Q: A tyrosine on one of the target's helices sits among side chains from both the framework and the loops of a nanobody. The target is an alanine racemase C-terminal domain-containing protein from Bacteroidota.

Target sequence: MLQRPSVIATVRIGYADGYPRQLGNGIGHMWLHGQTAPVVGNVCMDMTMLDVTDLPAVQPGDGVEVFGDHISIQQVASWCHTITYEIMTGISQRVKRVYVEAE

Starting nanobody: QVQLVESGGGLVQAGGSLRLSCAASGSSDSTNAMGWYRQAPGKERELVAAIDDGGNTRYADSVKGRFTISRDNAKNTVYLQMNSLKPEDTAVYYCNFLALVKRGGDYYIDEYWGKGTPVTVSS

The two are predicted to dock like this:
Amino acid sequence: MLQRPSVIATVRIGYADGYPRQLGNGIGHMWLHGQTAPVVGNVCMDMTMLDVTDLPAVQPGDGVEVFGDHISIQQVASWCHTITYEIMTGISQRVKRVYVEAE
Amino acid sequence: QVQLVESGGGLVQAGGSLRLSCAASGSSDSTNAMGWYRQAPGKERELVAAIDDGGNTRYADSVKGRFTISRDNAKNTVYLQMNSLKPEDTAVYYCNFLALVKRGGDYYIDEYWGKGTPVTVSS
């Protein structure tokens, strides 16, 4: 099976921040550069990896939307097979801003 | 500023029913969800039921099949229909309201609680 080279971005959010572990391995997506990027691999304690291969040149410091205007909290709840009440209770009172990490 | 007003509590015999209401005033168009908690004397507060603004629900195992949560989105009011009540359901019942709001470019979870409505189930 042929696969093209992958471009992976690391973001500093993990299950210690309330990002659900079940969103790993392509289930969850985040938003940057006008489109979604899937989560790849496991959601780690403090970081998550995105496959950004199909996105325009992603750079360290770029903002990433975990949920908000483009990825709804309803969508996050749906990926987790739960209700938004449970997602909201798992999050800090102020929702963390997330950025692409430098290598 | 959201204010929560609970009603419908009281004294009822085992096997009976009660319907609790919680009206949320001052709420916005933001994404929100509502729930009921209860706290019996000497025990920790526990989630009973929750419902989001899309009508999706979740129940504690101890109340499944007996309690039904519902909401009227136009009135921002949540109801808890409690059937087949047991003495173990005796508690103060609290309404909880969570909203996802955007302020200054950041998202926040605003949390509000009612003052509670007592429910006593006699044997």

How do they meet?

A: Every structure and binding effect here is predicted by computation, not measured. Numbering runs sequentially along each chain, not by an antibody scheme. The tyrosine, target Y85, takes hydrogen bonds from nanobody Y37 and N96, while CDR3 runs along the target's Q93 to R97 loop. Each variant is compared with the parent sequence, the best design up to that point.

Q: What does G35A in CDR1 do?

A: Computed binding goes up. Glycine only grazes target Y85, whereas alanine packs against it, probably filling a small gap beside the ring. G35A joins the parent sequence.

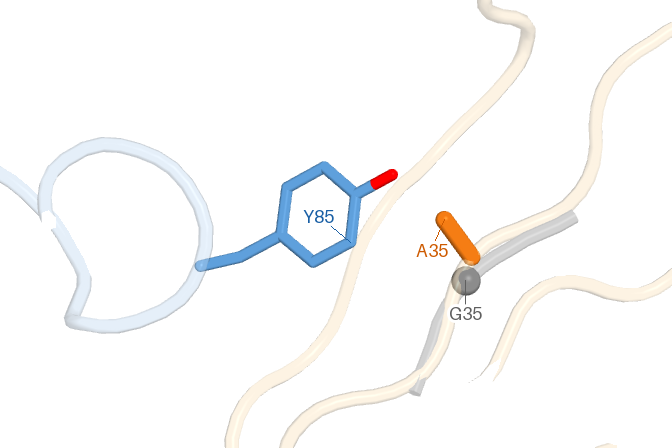
G35A beside target Y85, with the old side chain gray, the new one orange and target residues blue. In every panel, a dashed line is a polar contact in that particular model; the description keeps to bonds found in a majority of the models.

Q: And I51F in CDR2?

A: Predicted affinity decreases. Isoleucine brushes target I83, but phenylalanine makes no lasting target contact. Nanobody T31 and D52 gain contacts, so the interface doesn't readily explain the drop.

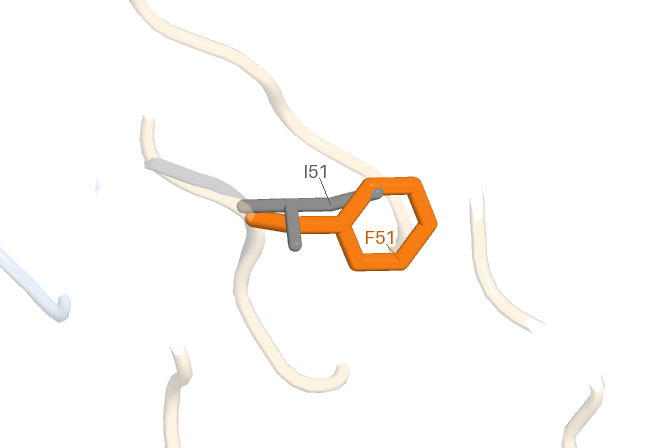
I51F, with no target residue near enough to draw.

Q: What about L98W in CDR3?

A: Predicted affinity is lower. Tryptophan keeps leucine's packing on target Y85 and M88 and adds T89, but nanobody N96 stops packing on Y85. The large ring may disturb the fit around that tyrosine.

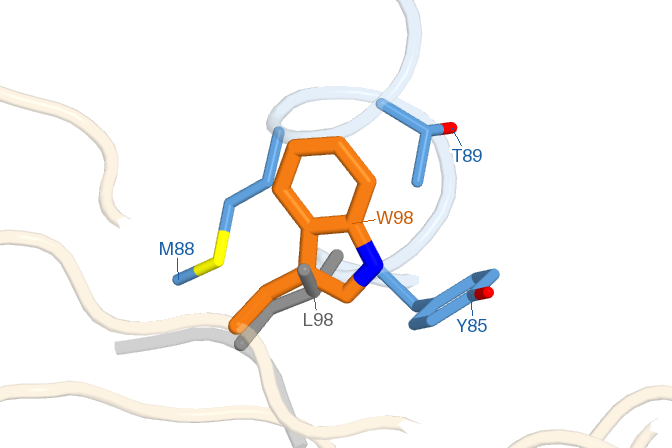
L98W with target Y85, M88 and T89.

Q: How does A33F in CDR1 fare?

A: Computed binding goes down sharply. Alanine packs on target Y85, and with phenylalanine there is no reliable prediction of how the proteins sit together. The space is probably too small for a ring.

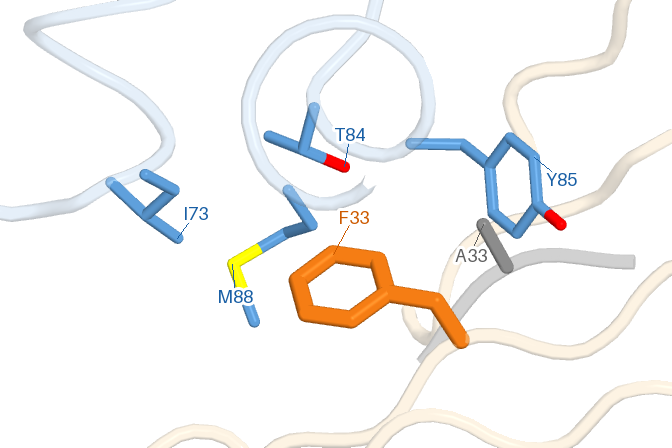
A33F with target I73, T84, Y85 and M88.

Q: What happens with R58Y in CDR2?

A: Predicted affinity is about the same. Arginine packs on target I83 and forms a salt bridge with E86, while tyrosine only skims I83. That salt bridge appears dispensable, and the parent sequence keeps arginine.

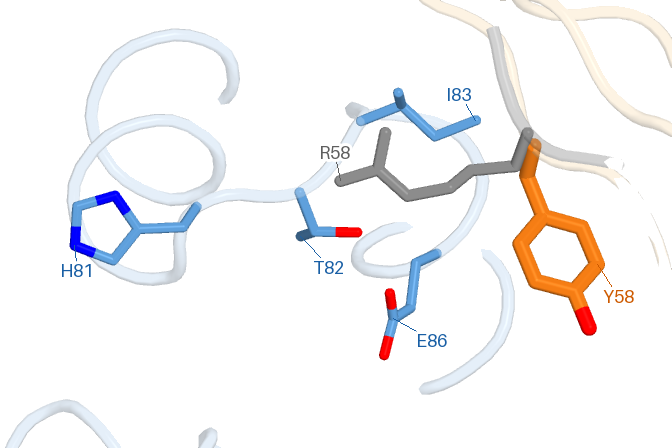
R58Y with target H81, T82, I83 and E86.

Q: And D106H in CDR3?

A: Predicted affinity decreases. Aspartate forms salt bridges with target R94 and R97. Histidine packs on R97 and hydrogen-bonds to it but leaves R94, and nanobody I109 loses target I91. Engaging just one arginine seems a poor exchange.

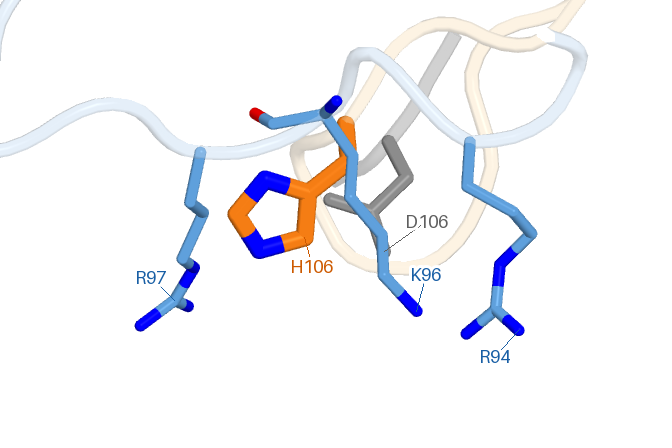
D106H with target R94, K96 and R97.

Q: What does L98P do?

A: Computed binding goes down a long way. Proline still packs on target Y85 and M88, and adds T89. However, nanobody L100 loses target I73, and nanobody Y107 loses its packing and backbone hydrogen bond with target V95. Proline's constrained backbone may reshape CDR3.

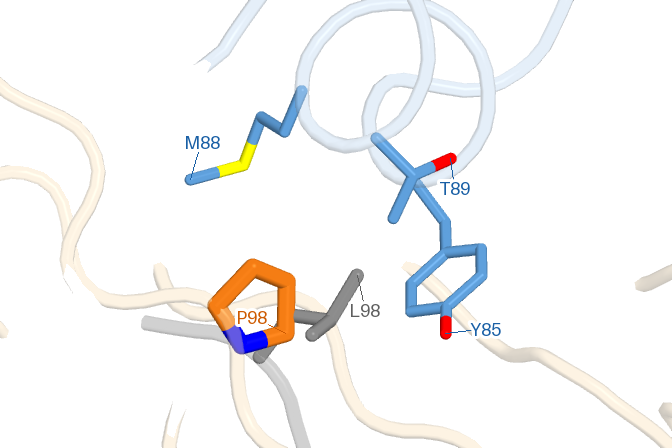
L98P with target Y85, M88 and T89.

Q: How about Y107Q in CDR3?

A: Predicted affinity increases. Tyrosine packs on target G68 and V95 and hydrogen-bonds to D69. Glutamine gives up G68 and D69, but packs on F67 and hydrogen-bonds to its backbone, keeping both the packing and the backbone bond with V95. The slimmer polar side chain seems to fit better between these loops. The parent sequence becomes G35A+Y107Q.

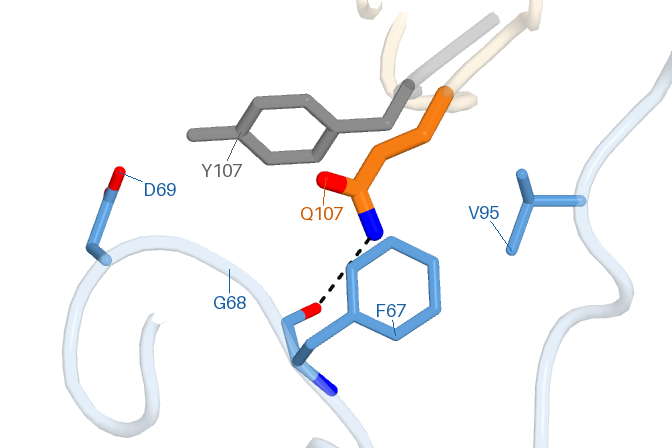
Y107Q with target F67, G68, D69 and V95.

Q: What does D106Q do on that background?

A: Computed binding holds roughly steady. Both salt bridges go, but glutamine packs on target R94 and hydrogen-bonds to R97 and the V95 backbone, which plausibly compensates. Aspartate stays.

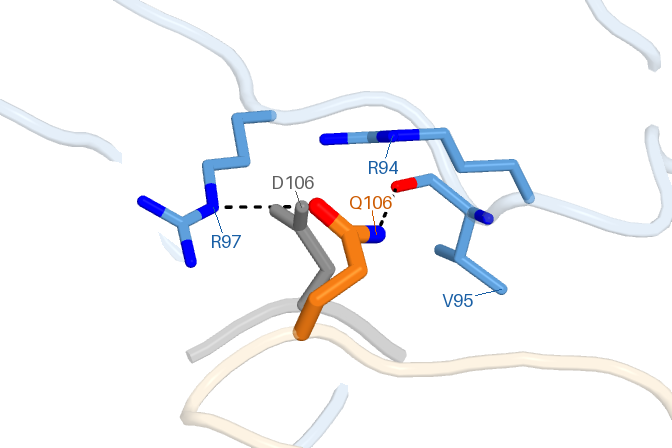
D106Q with target R94, V95 and R97.

Q: And N32L in CDR1?

A: Predicted affinity is much lower. Leucine packs on target M88, which asparagine hardly reaches, but nanobody L100 and Q107 both lose hold of target F67. A local gain apparently comes at the cost of displacing CDR3.

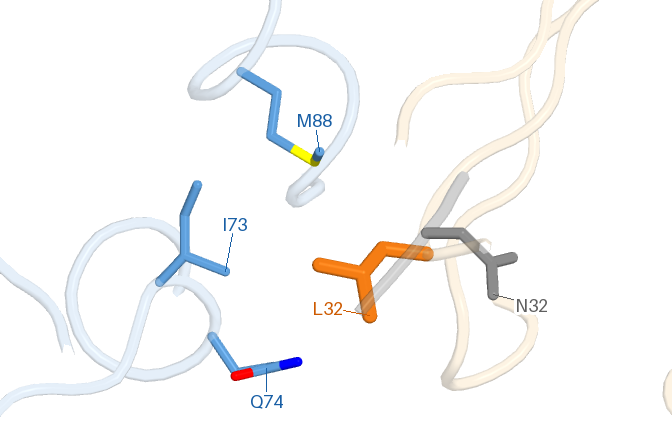
N32L with target I73, Q74 and M88.

Q: What about Y108L in CDR3?

A: Computed binding goes down. Tyrosine packs on target R94, while leucine packs on target K96 instead. Nanobody D106 loses its salt bridge to R94, and Q107 its hydrogen bonds to the target's F67 and V95 backbone. The ring may hold the arginine in place for this network.

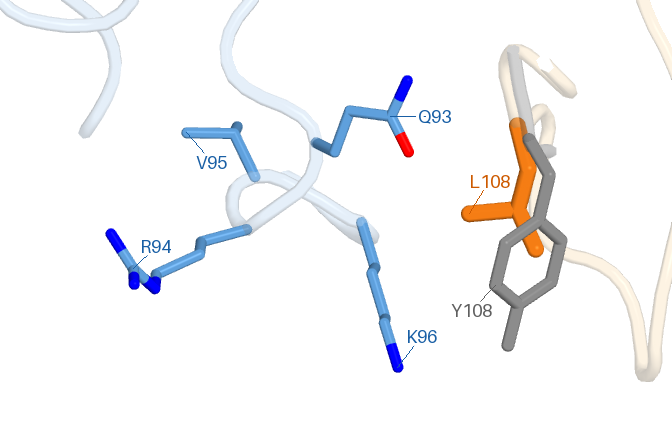
Y108L with target Q93, R94, V95 and K96.

Q: How does T31S in CDR1 turn out?

A: Predicted affinity decreases steeply. Threonine lightly touches target I73, Q74 and M88. Serine hydrogen-bonds to Q74, while nanobody Q107 loses its bond to the backbone of target F67. These changes don't fully explain so large an effect from one methyl group.

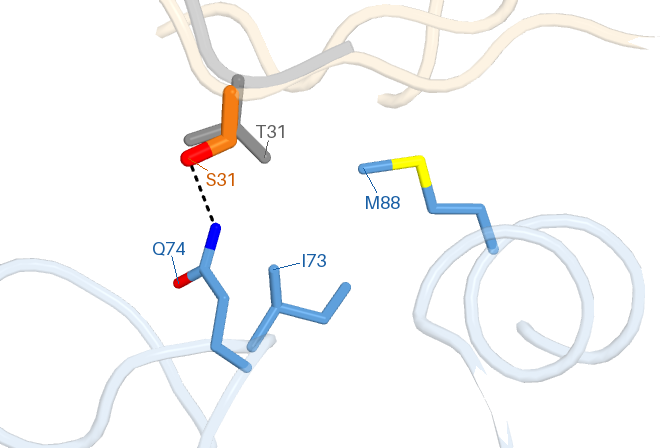
T31S with target I73, Q74 and M88.

Q: What happens with R58I?

A: Predicted affinity is higher. Isoleucine gives up the salt bridge but packs on both target I83 and E86, and nanobody D52 now packs on I83 too. Since tyrosine makes little contact here and brings no gain, snug packing seems to be what helps. The parent sequence is now G35A+R58I+Y107Q.

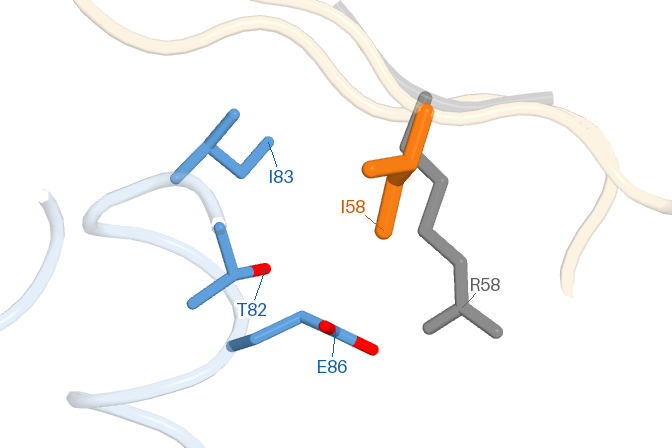
R58I with target T82, I83 and E86.

Q: And D106G?

A: Computed binding goes down heavily. The salt bridges to target R94 and R97 vanish, and glycine merely grazes K96. Unlike glutamine, it has no side chain to offer replacement contacts, and it may also loosen the loop.

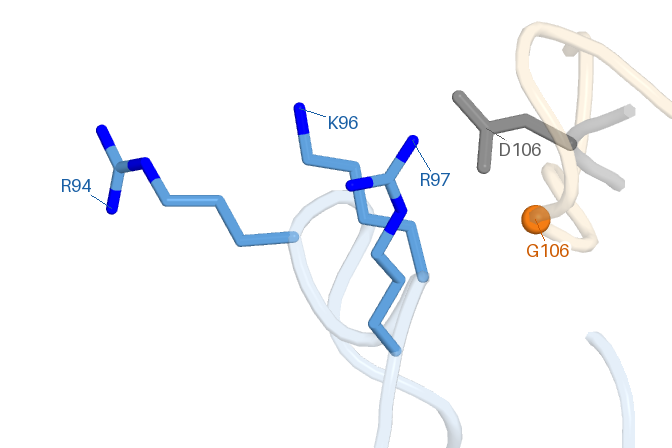
D106G with target R94, K96 and R97.

Q: What does K102R in CDR3 do?

A: Predicted affinity is essentially unchanged. Lysine and arginine each form a salt bridge with target D69, so either positive side chain seems to serve. Lysine stays.

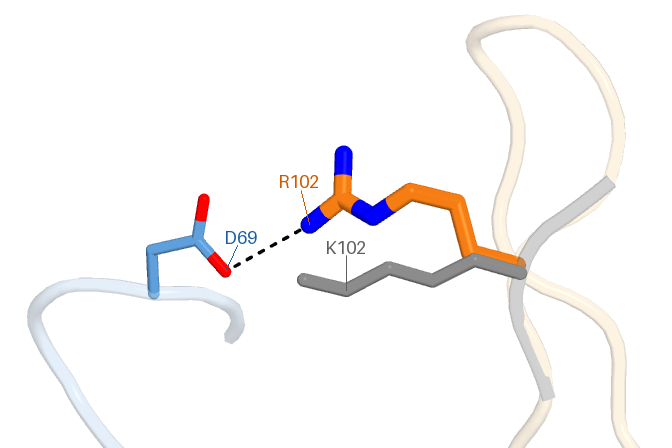
K102R with target D69.

Q: How about Y108S?

A: Predicted affinity is far lower. Serine loses tyrosine's packing on target R94 and only brushes Q93. As with leucine, nanobody D106 loses its salt bridge to R94 and Q107 its bond to the backbone of target F67. Nanobody I109 also comes off target I91. This again suggests that the ring supports its neighbours.

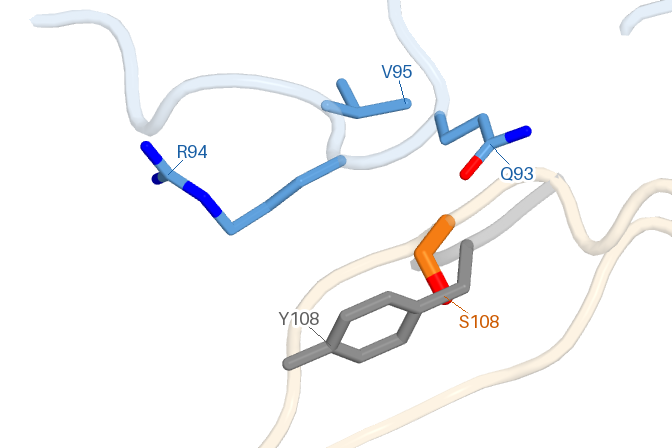
Y108S with target Q93, R94 and V95.

Q: What does D106Q do with R58I in place?

A: Again, computed binding barely moves. Glutamine trades the salt bridges for the same contacts with target R94, V95 and R97 as before, and nanobody I109 adds packing on V95. The mutation is not carried forward.

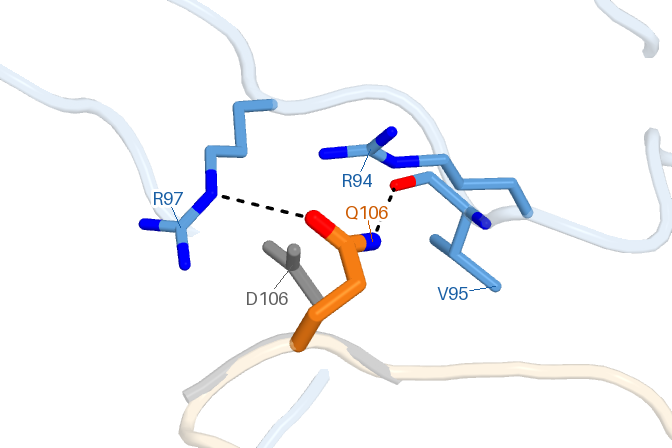
D106Q with target R94, V95 and R97.

Q: Which design is best overall?

A: G35A+R58I+Y107Q, whose predicted affinity is much higher than that of the starting nanobody and whose interface is modelled with confidence.

Its sequence: QVQLVESGGGLVQAGGSLRLSCAASGSSDSTNAMAWYRQAPGKERELVAAIDDGGNTIYADSVKGRFTISRDNAKNTVYLQMNSLKPEDTAVYYCNFLALVKRGGDQYIDEYWGKGTPVTVSS

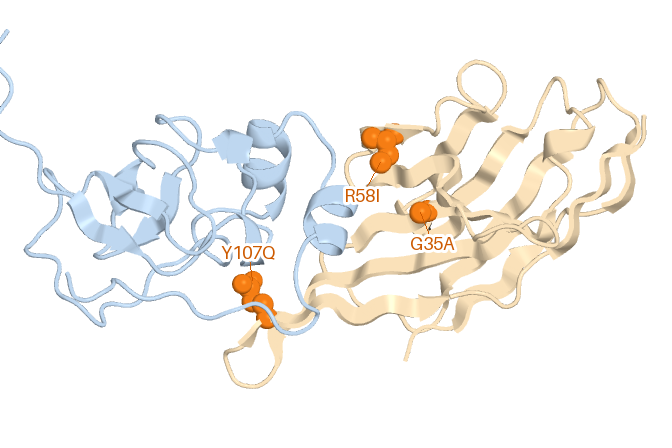
The whole final complex, with the target pale blue, the nanobody pale orange and side chains that differ from the start as orange spheres.

Q: So what does this target want from a binder?

A: The predictions favor a close fit around target Y85: small alanines at nanobody positions 33 and 35, leucine at 98, and hydrogen bonds from Y37 and N96. Against target I83 and E86, they prefer a compact hydrophobic side chain at 58 to a salt bridge.

Along CDR3, they favor glutamine at 107 reaching target F67, tyrosine at 108 lying on target R94, and backbone hydrogen bonds from 107 and 109 to target V95 and Q93. Position 106 suits a side chain that engages both target R94 and R97, whether aspartate or glutamine, and 102 takes either lysine or arginine opposite target D69.

They argue against bulky rings at nanobody positions 33, 51 and 98, proline at 98, histidine or glycine at 106, and leucine or serine at 108. T31 and N32 are best kept despite their light contacts, since the replacements tried each gain a local contact yet weaken CDR3's modelled hold on target F67.